Researcher: The target is a DUF2285 domain-containing protein from Pseudomonadota, possibly just one domain of it, and the binder is a nanobody.

Target sequence: MLRPRLDAPIADEPPNSDQLTDYDEVHVIHYVILLDAERDRVAWEDVAREALLIDPDREPARARRAYETHLARARWMANSGWQQMLRAGGVNDLRRHAPD

Starting nanobody: QVQLQESGGGLVQAGDSLRLSCAASGRTFIDYVMGWFRQAPGKEREFVAGINWDGSSTHYADFVKGRFTISRDNVKNTVYLQMNSLKPEDTAVYYCAAVVLVSLGGGFELARYWGQGTQVTVSS

In silico complex, binder last:
């Protein structure tokens, strides 16, 4: 599996796919932070600032969009994407075992 | 480092039930995804059932068809597989698996861990 990194580049929106992507594996820690923050009722502005590194005071529309789309992807990871990691061992394992 | 310990395997007759358990332990142990795989002699290891970190989502291989139920107890860090209506074709070594976010010096790593396996034998 790819190594998750807190300093990895953060897109305004994660990929919208029914498959596990490299972006997802690299941003697993961000998804965990988003889900924990939602459970703890942390304000979305603080999450965008601290986890997604987008200033909601300067770029409120961009920050809100990034928060909403990353939280939706984190929920998808918790509901569906997790099984692809369990069954396949991650995106790199799929590529290493591909015939071509 | 995470350790997985299966128990509950054994020899039973067709139609019987068994309950497998998998206890997870380790100092870098965090909430994780767990599941069961099985391997019959001469066959590849195949997925049986999986459960997410809080038990809110489960998934089963098609051959299970309602006979098996996965559950978890997060206080004990244990996952269970209740196997009902067992058939001789369910005979296999059953392996517990977990995908865990492990804290390493300077970062994190996402890794899949395996137990040693427990034998389930179903006689006709």
């Amino acid at each position: 599996m790819l190594r998750p990194r807190l300093d990895a580049p953060i897109a305004d929106e994660p990929p919208n796919s029914d498959q596990l992507t490299d972006y997802d594996e690299v941003h697993v820690i961000h998804y965990v932070i988003l889900l924990d923050a939602e459970r703890d009722r942390v304000a979305w502005e603080d999450v965008a600032r601290e986890a997604l590194l987008i200033d909601p005071d300067r770029e409120p529309a961009r920050a809100r969009r990034a928060y909403e789309t990353h939280l939706a992807r984190a929920r998808w990871m918790a509901n569906s994407g997790w099984q692809q990691m369990l069954r396949a061992g991650g995106v790199n394992d799929l590529r290493r075992h591909a015939p071509d | 480092q995470v350790q997985l310990q299966e128990s509950g395997g054994g020899l039973v007759q067709a139609g019987d039930s068994l309950r497998l358990s998998c206890a997870a332990s380790g100092r870098t142990f965090i909430d994780y995804v767990m599941g069961w795989f099985r391997q019959a002699p001469g066959k590849e290891r195949e997925f049986v059932a999986g459960i997410n970190w809080d038990g809110s989502s489960t998934h089963y291989a098609d051959f299970v068809k309602g006979r098996f139920t996965i559950s978890r107890d997060n206080v004990k860090n244990t996952v269970y597989l209740q196997m009902n209506s067992l058939k001789p074709e369910d005979t296999a070594v059953y392996y517990c698996a977990a995908v865990v976010l492990v804290s390493l010096g300077g970062g994190f790593e996402l890794a899949r861990y395996w137990g040693q396996g427990t034998q389930v034998t179903v006689s006709s």

Numbering runs sequentially along each chain, without an antibody scheme. What is the site like?

Modeller: It is largely helical, with loops alongside. The nanobody's CDR1 and CDR2 gather around the target's Trp82, framework phenylalanines lie against Arg87, and CDR3 reaches Met1, Pro4, Ile29 and Met85. All structures and binding changes here are computed, not measured. Each trial is compared with the parent sequence, meaning the best design so far.

Researcher: In CDR2, Asn52 hydrogen-bonds to the backbone of the target's Ala78 and rests against Trp82. Does N52F retain, exceed or fall short of the parent's predicted binding?

Modeller: It falls short, and the model cannot place the variant reliably. Phenylalanine cannot make that hydrogen bond, and its ring may be hard to accommodate among these neighbours.

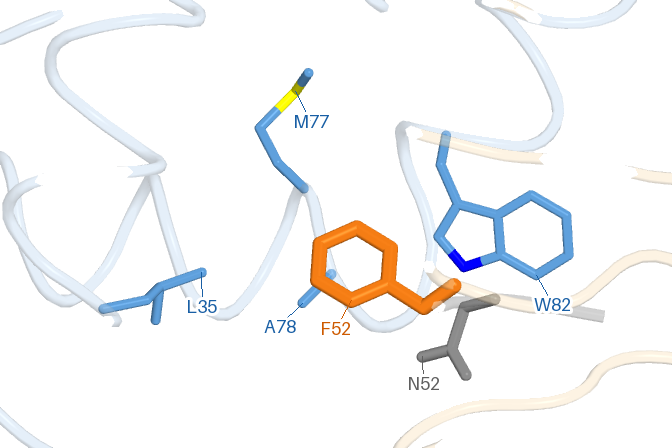
N52F near the target's Leu35, Ala78 and Trp82, with the old side chain gray, the new one orange and target residues blue. Each close-up shows one of several predicted models, with close polar atoms joined by dashes; the text counts only contacts that most of the models share.

Researcher: Ala97, at the base of CDR3, only grazes the target's Leu86. Tighter or looser predicted binding after A97S?

Modeller: Neither, really, so the parent sequence stands. Serine grazes Leu86 too, and nearby contacts shuffle. Either small side chain seems to fit.

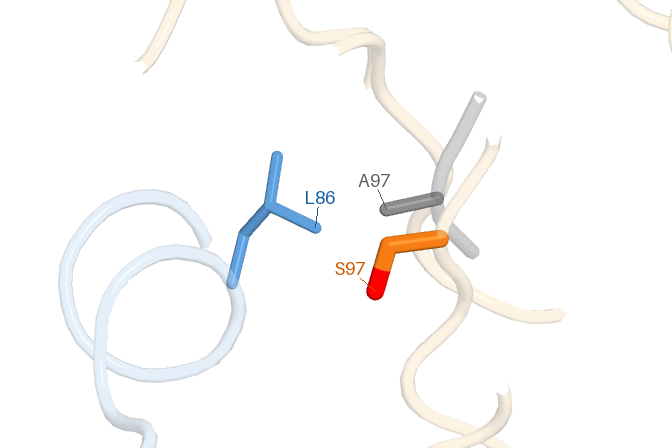
A97S beside the target's Leu86.

Researcher: Take Asn52 again, with its contacts to Ala78 and Trp82. Does N52S still hold onto the target as well?

Modeller: No, it is predicted to hold on less well, and its pose is uncertain. Serine is polar but shorter, so it may not reach the Ala78 backbone.

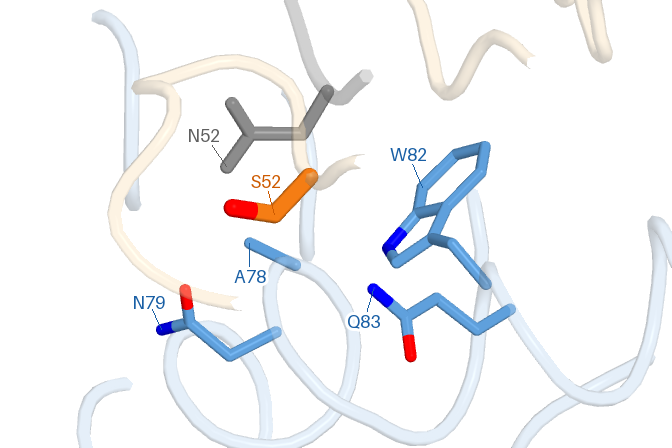
N52S near the target's Ala78, Asn79 and Trp82.

Researcher: Next door, Trp53 leans on the target's Ala78. Is W53Y going to bind worse?

Modeller: No, the prediction is better, and it becomes the parent sequence. Tyr53 lies against the target's Val32 and Leu35 and hydrogen-bonds to Asp36. The binder's Tyr32 also gains contact with Val32, and its Arg112 forms a salt bridge with Asp93. A smaller ring with a polar tip plausibly suits a hydrophobic patch bordered by an acid.

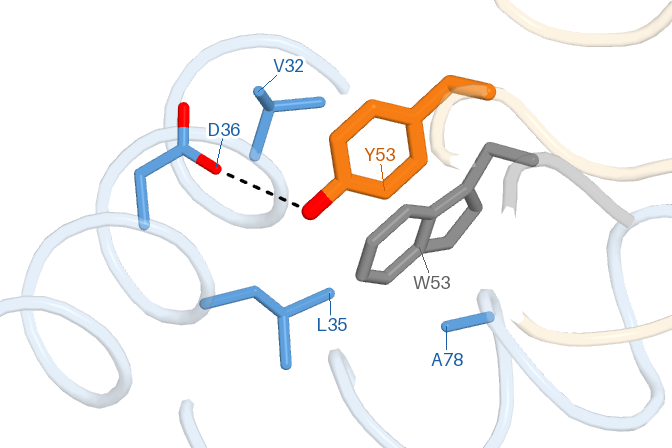
W53Y with the target's Val32, Leu35, Asp36 and Ala78.

Researcher: With Tyr53 in place, Asn52 still contacts Ala78 and Trp82. I'm deciding whether to order N52F on this background. Does it bind better or worse?

Modeller: Neither; predicted binding is about the same, so Asn52 stays. The ring now nestles against the target's Leu35, Ala78 and Trp82, while the binder's Ser57 picks up a hydrogen bond to the Ala78 backbone. The smaller neighbour at 53 may make room for it, a reminder that a change's effect depends on its background.

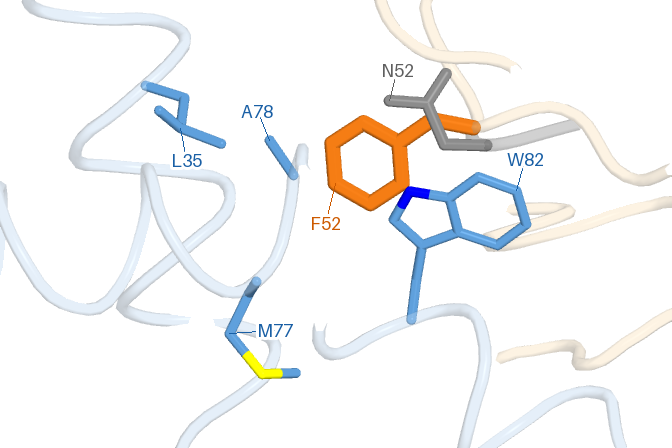
N52F on the Tyr53 background, with the target's Leu35, Ala78 and Trp82.

Researcher: Ala111 in CDR3 touches the target's Leu94. Does A111Q retain, exceed or fall short of the parent's binding?

Modeller: It retains it in the prediction and is not carried forward. Gln111 finds no lasting partner, and Arg112 loses its bonds to Leu86 and Asp93. The binder's Arg45 takes over at Leu94 and its Glu109 meets Arg3, so gains and losses may cancel.

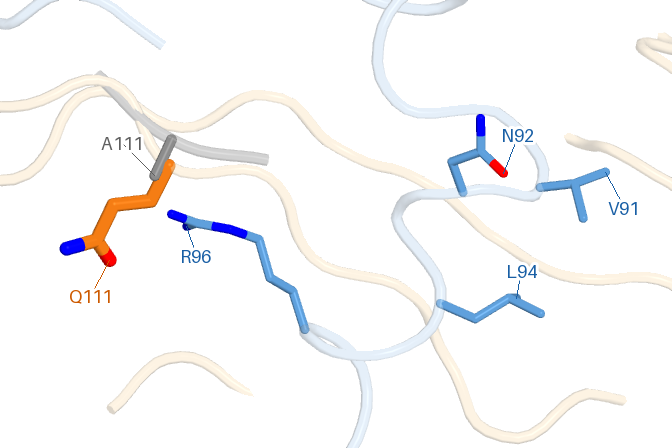
A111Q near the target's Asn92, Leu94 and Arg96.

Researcher: Asn52 bonds to the Ala78 backbone, and Phe108 in CDR3 sits on the target's Ile29. Tighter or looser after N52S with F108Y?

Modeller: Much looser, as modelled, with no dependable pose. Serine already fared poorly on the starting design, and tyrosine may push a hydroxyl onto a nonpolar surface, but their shares cannot be separated.

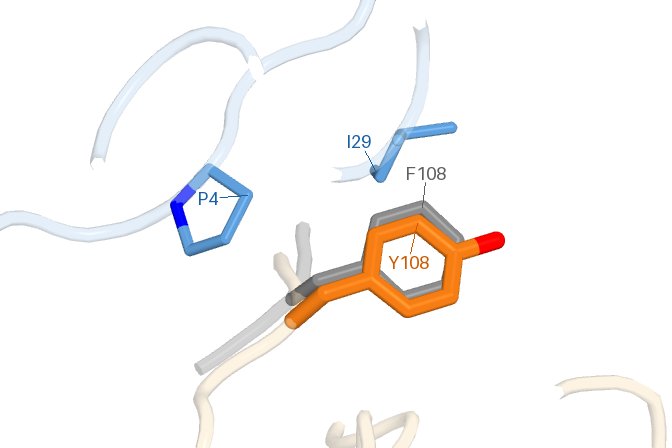
F108Y near the target's Pro4 and Ile29.

Researcher: Gly50 in CDR2 just brushes the target's Trp82 and Leu86. Does G50M still hold on as well?

Modeller: No, it is expected to hold on far less well, and no convincing complex emerges. Glycine probably leaves space that the target's helix needs and a methionine would fill.

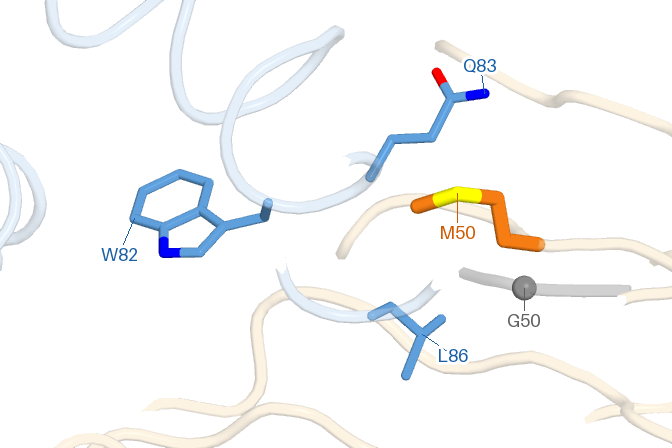
G50M beside the target's Trp82, Gln83 and Leu86.

Researcher: Tyr32 in CDR1 lies against the target's Val28, Val32 and Met85. Is Y32L going to bind worse?

Modeller: No, it is predicted to bind better, and it joins the parent sequence. Leu32 and Tyr53 now pack against the target's Trp82, while Asn52 and Ser57 let go of it. The binder's Val33 reaches Gln83, and its Gly50 backbone hydrogen-bonds to that residue. The smaller hydrophobic side chain seems to let the loops reseat around the tryptophan.

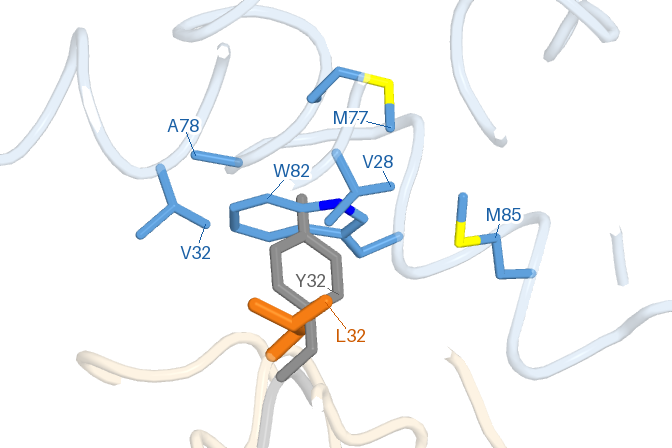
Y32L with the target's Val28, Val32, Trp82 and Met85.

Researcher: Leu32 and Tyr53 both rest on Trp82. If I order L32I with Y53W, do I get better or worse binding?

Modeller: Worse; predicted binding drops, so neither is kept. Both still touch Trp82, with Ile32 adding Val28 and Trp53 adding Leu35. However, the contacts from Val33 and Gly50 to Gln83 disappear, as does the hydrogen bond from the binder's Trp114 to Asp93. Either change, or both, could disturb the seating.

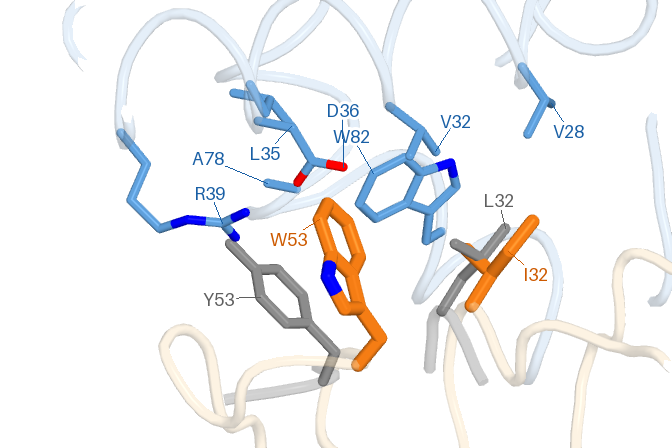
L32I and Y53W with the target's Val28, Leu35 and Trp82.

Researcher: Leu101 in CDR3 covers the target's Val28 and Ile29. Does L101I retain, exceed or fall short of the parent's binding?

Modeller: It exceeds it in the prediction and is carried forward. Ile101 keeps the same partners, and the binder's Phe108 gains contact with Pro4. Branching closer to the backbone may steady the loop, though the contacts explain little.

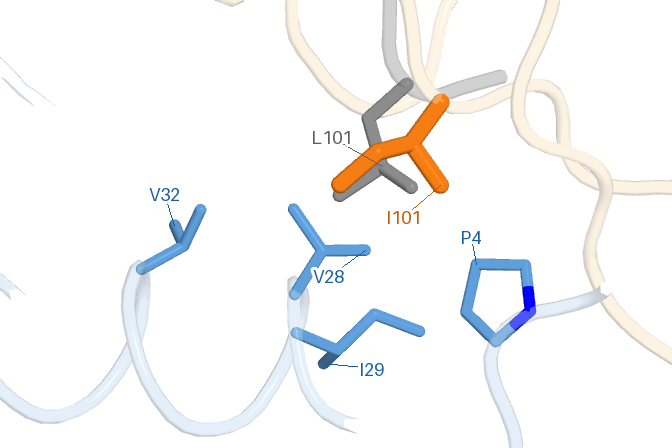
L101I with the target's Pro4, Val28 and Ile29.

Researcher: Leu32 touches Trp82, and Phe108 now spans the target's Pro4, Leu6 and Ile29. Tighter or looser after L32S with F108Y?

Modeller: Far looser by prediction, and the pose is unreliable. Both changes bring hydroxyls to hydrophobic contacts, which may be costly. Tyr108 appears in both poor pairings, but without a trial of it alone it is only a suspect.

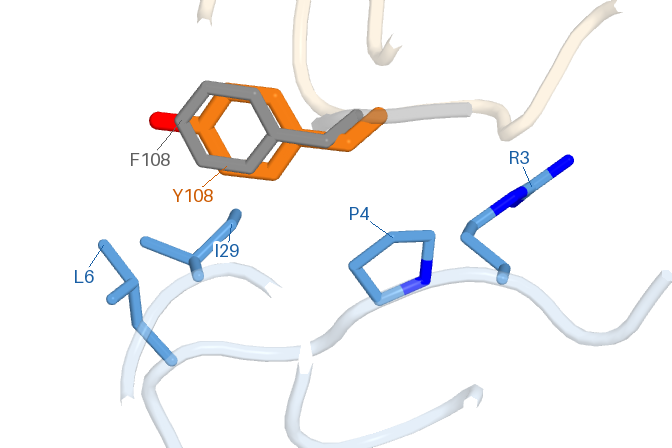
F108Y near the target's Pro4, Leu6 and Ile29, with the variant laid onto the earlier design's pose.

Researcher: Ser56 in CDR2 skims the target's Asn79, and Tyr113 in CDR3 has no regular partner. Does S56E with Y113I still hold on as well?

Modeller: Yes, about as well in the model, and the parent sequence stays. Neither new residue engages the target consistently, so both positions look peripheral. The binder's Arg112 meets Gly89, and its Arg45 no longer sits near the like-charged Arg96, without evident benefit.

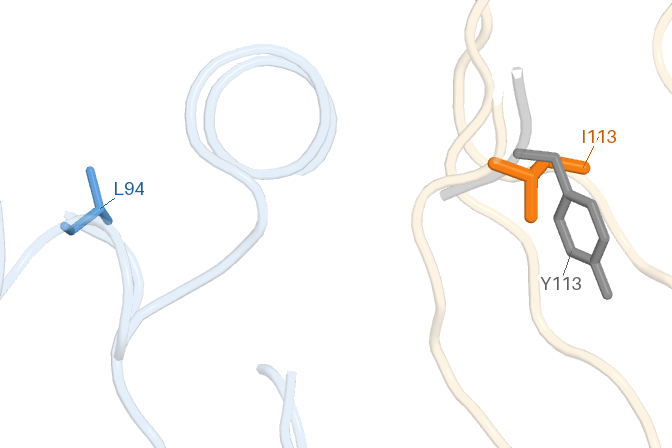
Y113I near the target's Leu94.

Researcher: Neither Ile30 in CDR1 nor Asp54 in CDR2 keeps contact with the target. Is I30F with D54N going to bind worse?

Modeller: No, predicted binding improves, and both enter the parent sequence. Phe30 reaches the target's Val32, while Asn54 remains unengaged. The ring may extend the hydrophobic contact, but removing a negative charge could also help, so neither gets sole credit.

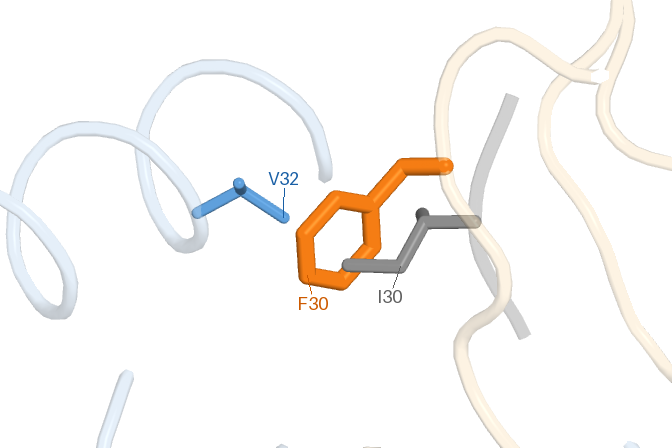
I30F beside the target's Val32.

Researcher: Arg112 in CDR3 touches the target's Leu86 and hydrogen-bonds to its backbone. I'm weighing an order for R112Q. Better or worse?

Modeller: Neither; the prediction is about level, so arginine stays. Gln112 keeps the hydrogen bond and touches Gly89. The binder's Phe37 and Trp114 reach Gly90, and its His59 bonds to Gln83. The positive charge appears dispensable here.

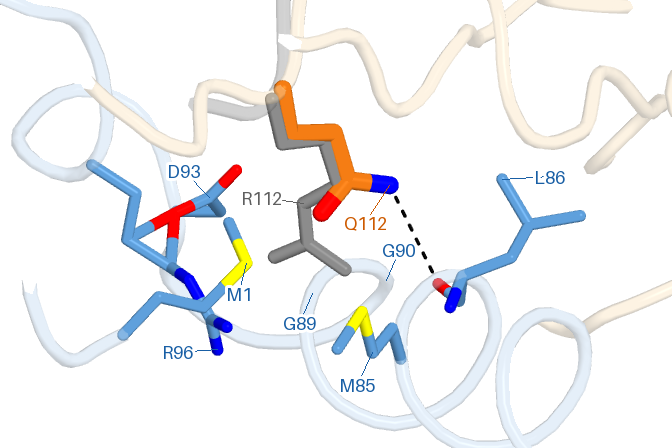
R112Q with the target's Leu86, Gly89 and Gly90.

Researcher: Val33 in CDR1 sits among the target's Trp82, Gln83 and Leu86, while Glu109 in CDR3 hardly meets Pro4. Does V33W with E109Y retain, exceed or fall short of the parent's binding?

Modeller: It falls far short in the prediction, with no trustworthy placement, and is dropped. Tryptophan probably overfills valine's snug position, although Tyr109 may contribute.

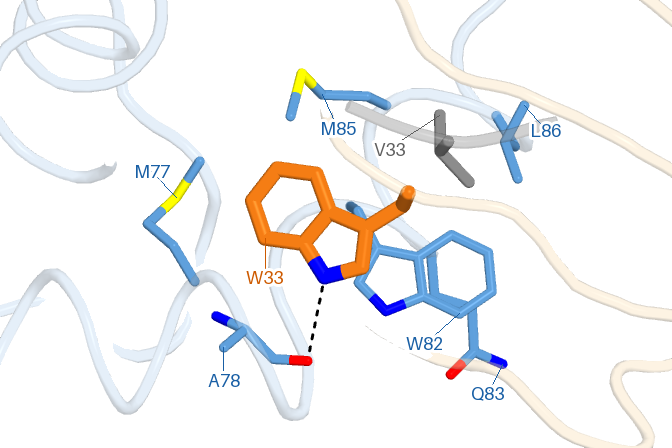
V33W among the target's Trp82, Gln83 and Leu86.

Researcher: Which design is best overall?

Modeller: The one carrying I30F, Y32L, W53Y, D54N and L101I. It has a confidently modelled interface and is predicted to bind far better than the start.

Final sequence: QVQLQESGGGLVQAGDSLRLSCAASGRTFFDLVMGWFRQAPGKEREFVAGINYNGSSTHYADFVKGRFTISRDNVKNTVYLQMNSLKPEDTAVYYCAAVVIVSLGGGFELARYWGQGTQVTVSS

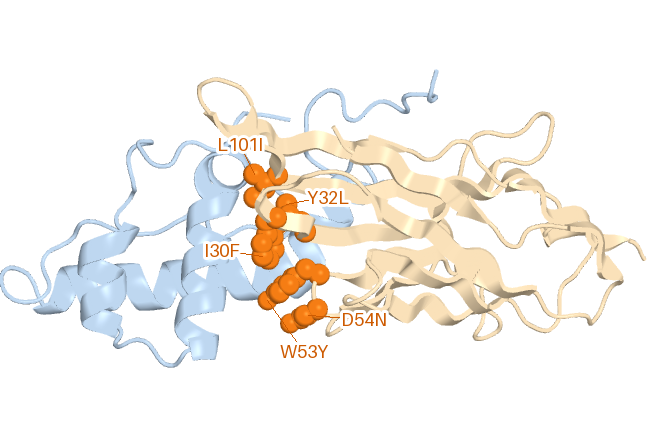
The final complex, with the target pale blue, the binder pale orange and side chains that differ from the start as orange spheres.

Researcher: What does this target want from a binder?

Modeller: The predictions favor well-fitted hydrophobic side chains around the target's Trp82 and Leu86: leucine at binder position 32, valine at 33 and tyrosine at 53, with glycine leaving room at 50. Tyr53 ends up on Trp82, so its early bond to Asp36 seems unnecessary. Framework Phe37 and Phe47 cover Arg87.

The nonpolar surface extends to the target's Val28, Ile29 and Val32, met by the binder's Phe29, Phe30 and Ile101. Val99, Phe108 and Leu110 carry that cover on to Met1, Pro4, Leu6 and Met85.

Hydrogen bonds run from Asn52, Ser57 and Arg112 to the target's backbone, and from the Gly50 backbone to Gln83. Glutamine also serves at 112, while the changes tried at 56, 97, 111 and 113 matter little.

The predictions argue against bulk at 50 and serine at 52, and phenylalanine at 52 is at best neutral. Less certainly, because these came in pairs, they disfavor tryptophan at 33 and hydroxyls in place of Leu32 or Phe108.